The binder covers a surface of the DUF6894 domain-containing protein from Microvirga where strands meet a helix and neighbouring loops, placing hydrophobic side chains beside a run of acidic ones. The binder is a 123-residue nanobody, numbered sequentially and not by an antibody scheme. All structures and outcomes here are computed predictions, not measurements.

Target sequence: MRCYFNLIDGYERILDLDGIEVSDLEQARLQAIKAIEELLEEDEGISEDWHSWTLEVTNEDGKILFSIPLYGILH

Starting nanobody: EVQLVESGGRLVRTGGSLRLSCAASGFTFRKVEMGWFRQAPGKEREVVAAIFGNGRWTTHASFVKGRFTISRDNAKNTVYLQMNSLKPEDTAVYYCAARRSSGPSSWSGFDYWGQGTQVTVSS

Modelled complex:
Amino acid sequence: MRCYFNLIDGYERILDLDGIEVSDLEQARLQAIKAIEELLEEDEGISEDWHSWTLEVTNEDGKILFSIPLYGILH
Amino acid sequence: EVQLVESGGRLVRTGGSLRLSCAASGFTFRKVEMGWFRQAPGKEREVVAAIFGNGRWTTHASFVKGRFTISRDNAKNTVYLQMNSLKPEDTAVYYCAARRSSGPSSWSGFDYWGQGTQVTVSS
Repeated sequence: MRCYFNLIDGYERILDLDGIEVSDLEQARLQAIKAIEELLEEDEGISEDWHSWTLEVTNEDGKILFSIPLYGILH
Repeated sequence: EVQLVESGGRLVRTGGSLRLSCAASGFTFRKVEMGWFRQAPGKEREVVAAIFGNGRWTTHASFVKGRFTISRDNAKNTVYLQMNSLKPEDTAVYYCAARRSSGPSSWSGFDYWGQGTQVTVSS
């Protein structure tokens, strides 16, 4: 299945337009964590700017499969 | 020292395609958000597209409407702008830019700039 990893803060959205093909939800979760770790490596000195953001993982139809608040990863 | 060198700008006809390249050096490329901006004569510099260090997230200005695609190759320290369905209003100097640190606002905080490459679209 193809999953999209979107960054959301209220009405602000940074969309994953290409998505990634995964075999199941566990692989989608692993890819989501990897994406967040890569993002935070870019922002190591300013991670609090992401504290109100959430990574929403959707299918091709836009149905939310799960969400990861970024503040829960920043510790 | 940071260096950004754009290339690929030239004269093309309306409806044509063009790929711009930007070679980057002086920083850890894979950790840095990159962007393409443009400036037409007598107009303000405006954002065209941006891409996060890992290449997963991109943003495009609304005027692009799917015609332009930003991409990056972290092995080559290069960011690209694929431009399709070009229109005369796309005529501008195109600048590569790098952001010192990524944040939620992709359009602000770009601190490093190339010299630009001219794109001219004729009728």

Each mutant is made from and compared with the reference, the best design so far, which is initially the starting nanobody. Substitutions are always in the binder.

T58E puts an acid in CDR2, where T58 only grazes target L15 and L17. The predicted binding outlook is neutral. E58 brushes the same residues and target I14, so the position is probably too peripheral for the charge to matter.

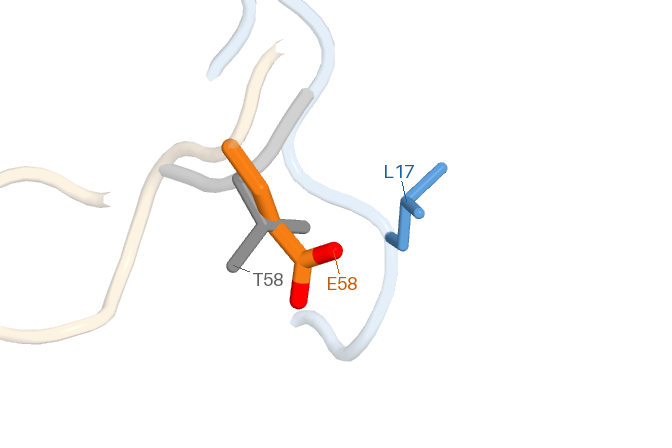
T58E near target L17, with the old side chain gray, the new one orange and target residues blue. Throughout, dashed lines are the polar contacts of just the one model drawn; the text goes by what most predictions agree on, which may be fewer bonds.

W57H shrinks a CDR2 residue that hydrogen-bonds to the backbone of target F5 and rests against L7, I14, D16, A35 and L39. For this binder, the substitution is predicted to hinder binding. The mutant cannot be placed reliably on the target; histidine is probably too small and polar for this largely hydrophobic site.

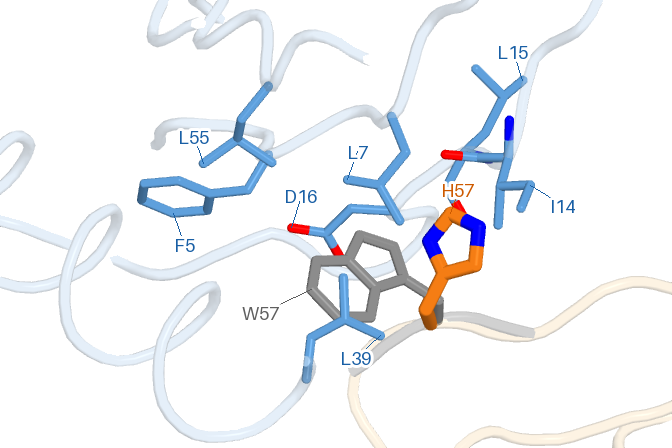
W57H laid onto the earlier pose, among target F5, L7, I14 and L39.

K31N/G103I changes CDR1 K31, which leans on target E41, and CDR3 G103, which skims target W50. In the prediction, the pair hurts binding. No dependable pose emerges. Either losing a positive charge beside acids or adding bulk to the loop could be responsible.

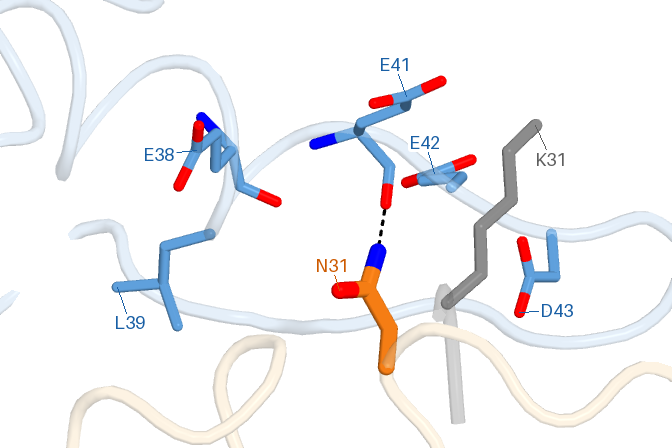
K31N beside target E41, E42 and D43.

N54R replaces a CDR2 asparagine that lies against target E38 and hydrogen-bonds to it. The mutant is predicted to be affinity-neutral. R54 still touches E38 and forms a salt bridge with target E41, while binder R56 pairs with E38 and binder S102 bonds to the backbone of target L39. However, binder R30 loses its bridge to E41, and binder G53 and S102 lose their hydrogen bonds to target E42. Gains and losses appear to cancel, and the reference stays.

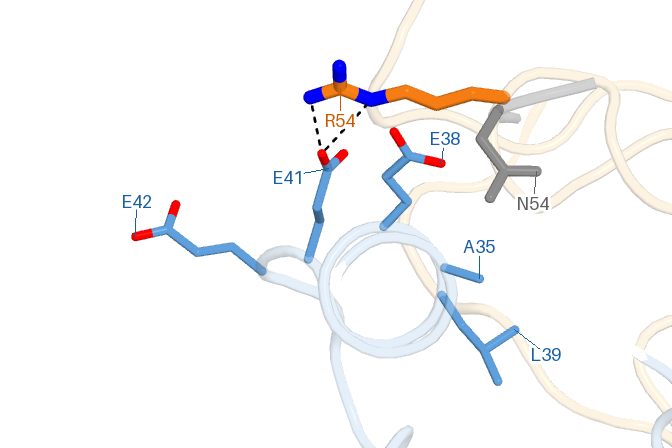
N54R beside target E38, E41 and E42.

W57F/S102H alters the tryptophan seated among target L7, I14 and L39, along with a CDR3 serine that touches and hydrogen-bonds to target E42. The computed outlook for binding is negative. The pose is too uncertain to yield contacts. Phenylalanine lacks the indole NH that can bond to target F5, but this mutant alone cannot separate the two substitutions.

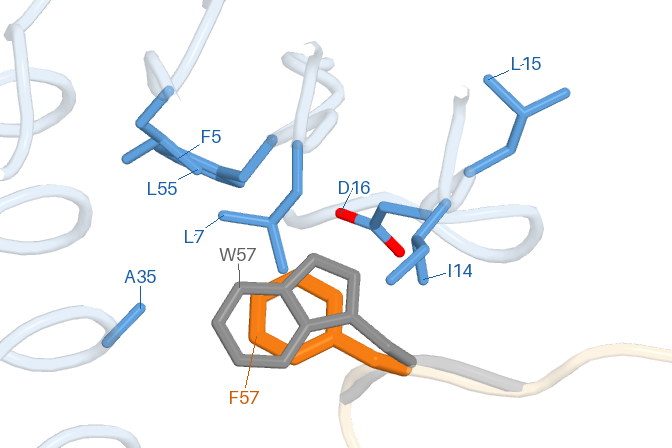
W57F laid onto the earlier pose, among target F5, L7, I14 and A35.

P104N replaces a CDR3 proline that sits against target D49, W50 and W53. It is expected to hinder binding. No reliable pose is found; a polar amide may be a poor partner for the tryptophans.

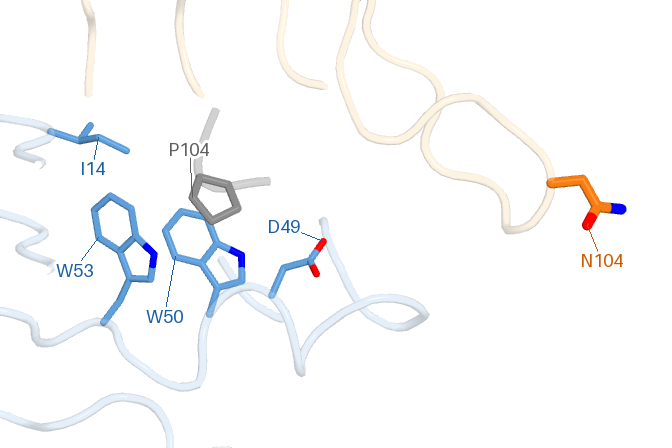
P104N laid onto the earlier pose, near target D49, W50 and W53.

G53I adds a branched side chain to a CDR2 glycine whose backbone hydrogen-bonds to target E42. When modelled, it hurts binding. The mutant has no well-defined placement, perhaps because isoleucine crowds the interface or disfavors a backbone shape that glycine allows.

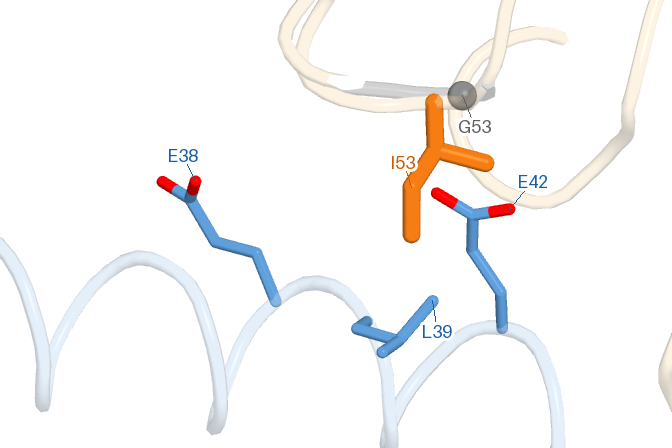
G53I laid onto the earlier pose, near target E38, L39 and E42.

W57M puts a flexible hydrophobic chain in place of the ring that bonds to target F5 and covers L7, I14 and L39. The prediction classes it as affinity-reducing. Its contacts cannot be assigned with confidence, but the result suggests that hydrophobicity alone does not replace the indole's breadth and hydrogen bond.

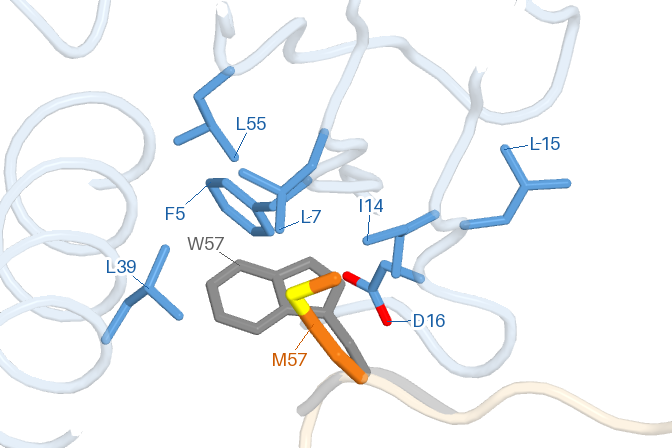
W57M laid onto the earlier pose, among target F5, L7, I14 and L39.

N54S/S105R shortens the asparagine bonded to target E38 and puts a charge at a CDR3 position with no stable target contact. The predicted outlook is positive, and this mutant becomes the reference. S54 touches E38 without the hydrogen bond, and R105 finds no lasting partner. Binder R56 gains a salt bridge to E38, and binder K31 now meets target D43 with a bond between their backbones, while binder S102 loses its bond to target E42. Serine may leave room for R56, and arginine may suit the acidic surface, but neither substitution is tested alone.

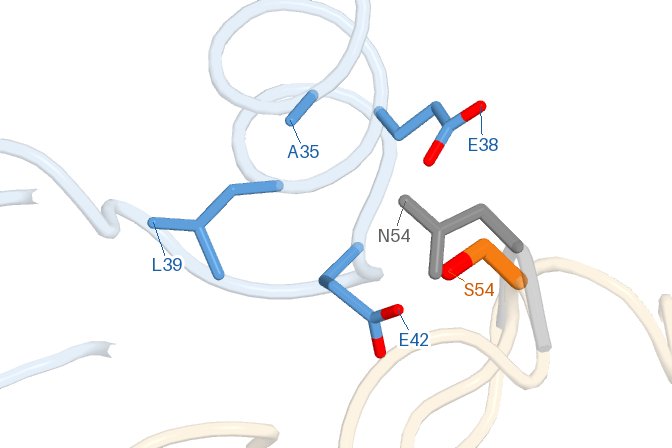
N54S beside target A35, E38, L39 and E42.

E33Q removes a CDR1 charge that only brushes target E42. For this binder, it is predicted to be binding-neutral, and it is not kept. Q33 remains just as marginal. Binder S54 and S102 form hydrogen bonds to target E38 and E42, respectively, but binder K31 lets go of target D43, apparently an even trade.

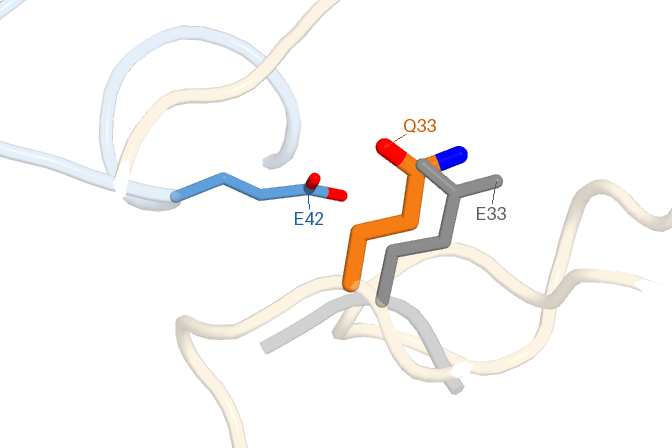
E33Q near target E42.

P104L enlarges the proline, which in this reference rests on target W53. The modelled substitution hurts binding. L104 leaves W53 and only grazes target D49, suggesting that the larger side chain does not fit where proline sits.

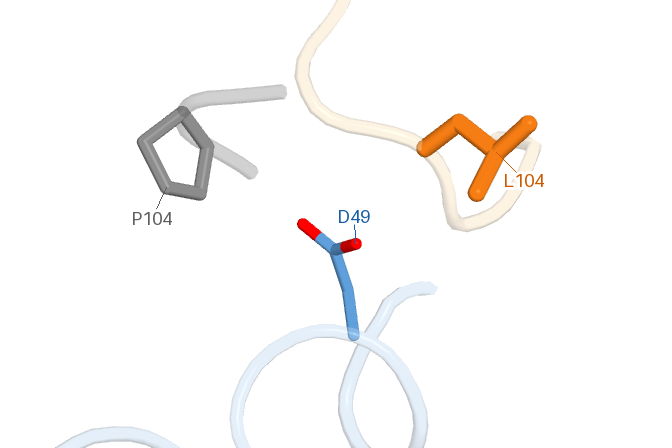
P104L near target D49, with the old binder laid onto the new pose.

W57R/P104W changes both the tryptophan bonded to target F5 and the proline against target W53. The mutant is predicted to be strongly affinity-reducing. No trustworthy pose results. A charge in the hydrophobic site and a bulky ring in CDR3 could each be costly, and their shares are unknown.

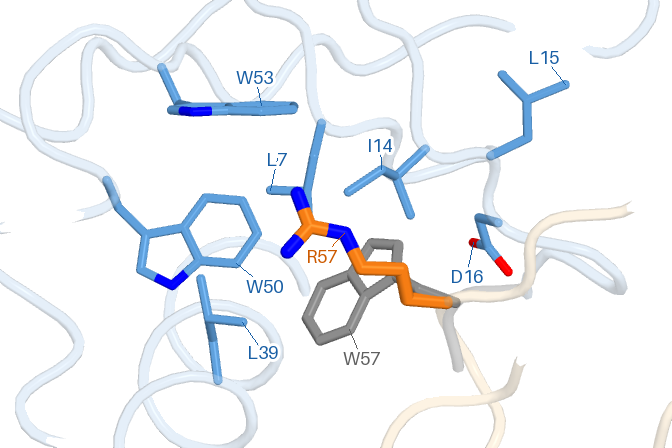
W57R laid onto the earlier pose, among target L7, I14, L39 and W50.

P104G removes the ring that lies on target W53 and frees the backbone. The computed outlook is positive, making N54S/P104G/S105R the reference. G104 merely skims target D49; binder R56 gains contact with target D16, and binder K31 loses its packing against target D43. These contacts do not explain the gain, though a more flexible CDR3 may settle more easily.

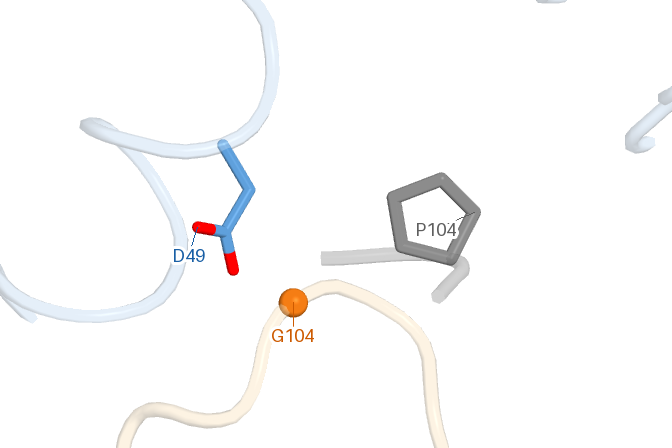
P104G near target D49, with the old binder laid onto the new pose.

W107L trims a CDR3 tryptophan with no persistent target contact. It is predicted to hinder binding. L107 also stays off the target. Binder T59 gains contact with target I14, but binder T58 loses a backbone bond to target L15, and binder S102 parts from target G45. W107 may therefore act indirectly, by supporting the loop's shape.

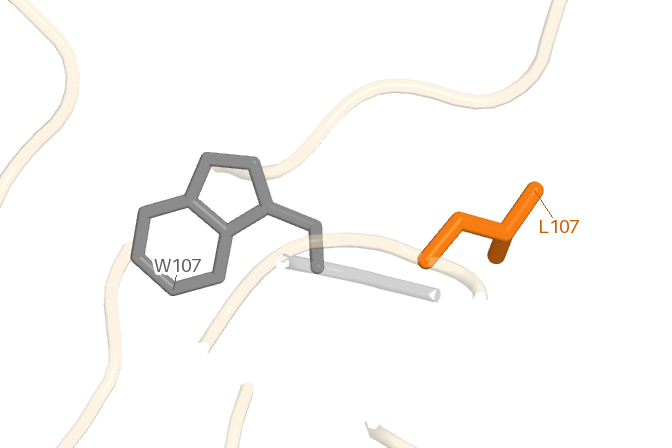
W107L, with no target residue close enough to be drawn.

S102H enlarges the serine that now rests against target G45. In the prediction it helps binding, and it joins the reference. The pose shifts: H102 hydrogen-bonds to the backbone of target L39, and its own backbone bonds to target E42. Binder K31 spreads across target E41, E42 and D43, while binder F52 and G53 give up contacts with E42. Histidine's longer reach probably favors this arrangement. That points to W57F as the liability in W57F/S102H, although the background differs.

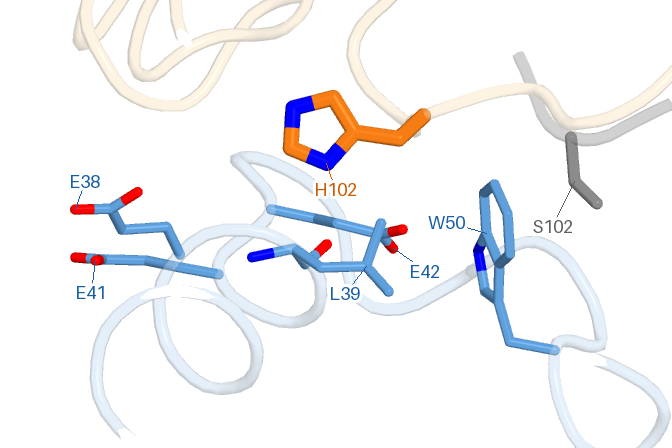
S102H near target L39, E42 and W50, with the old binder laid onto the new pose.

G53S adds a small polar side chain to a glycine that no longer holds a stable target contact. The predicted classification is strongly affinity-reducing. S53 touches target E42 and bonds to it through both backbone and side chain, while binder F52 and H102 gain contact with target E42 and W50, respectively. However, binder R30 loses its salt bridge to target E41, and binder K31 no longer lies against E41 and E42. As with isoleucine, a side chain here may disturb how the loops fit, at a cost that new hydrogen bonds do not repay.

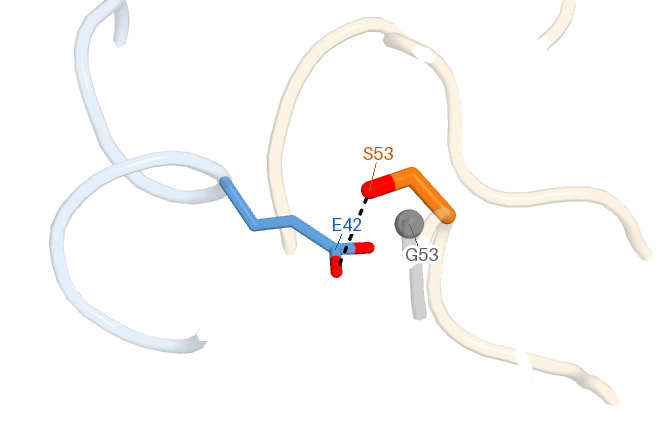
G53S beside target E42.

The best design overall is N54S/S102H/P104G/S105R. It is predicted to bind far better than the starting nanobody, and its interface is modelled with moderate confidence.

Final sequence: EVQLVESGGRLVRTGGSLRLSCAASGFTFRKVEMGWFRQAPGKEREVVAAIFGSGRWTTHASFVKGRFTISRDNAKNTVYLQMNSLKPEDTAVYYCAARRSHGGRSWSGFDYWGQGTQVTVSS

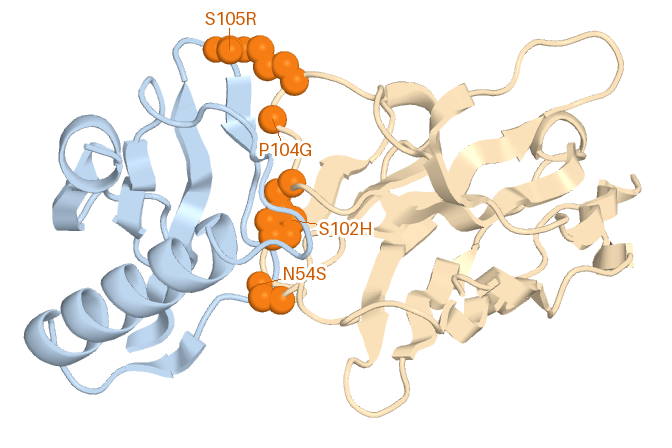
The final complex, with the target pale blue, the binder pale orange and side chains that differ from the start as orange spheres.

Against this target, the predictions favor an aromatic CDR2 core flanked by basic residues. Binder W57 fills the site around target L7, I14, A35 and L39 and bonds to the F5 backbone, while binder F52 covers target L39 and W50. In the final model, binder R30 and K31 form salt bridges with target E41, and binder R56, R100 and R105 pair with target E38, D43 and D9, respectively, though none of these charges is tested alone.

The predictions also favor glycine at binder positions 53 and 104, histidine at 102 to reach the target backbone, and tryptophan at 107. Serine at 54, which bonds to target E38 in the final model, is supported only together with R105. Positions 33 and 58 tolerate the substitutions tried, without benefit. The changes to avoid are replacing W57, giving position 53 a side chain, putting asparagine or a bulky residue at 104, and trimming W107 just because it lacks target contacts.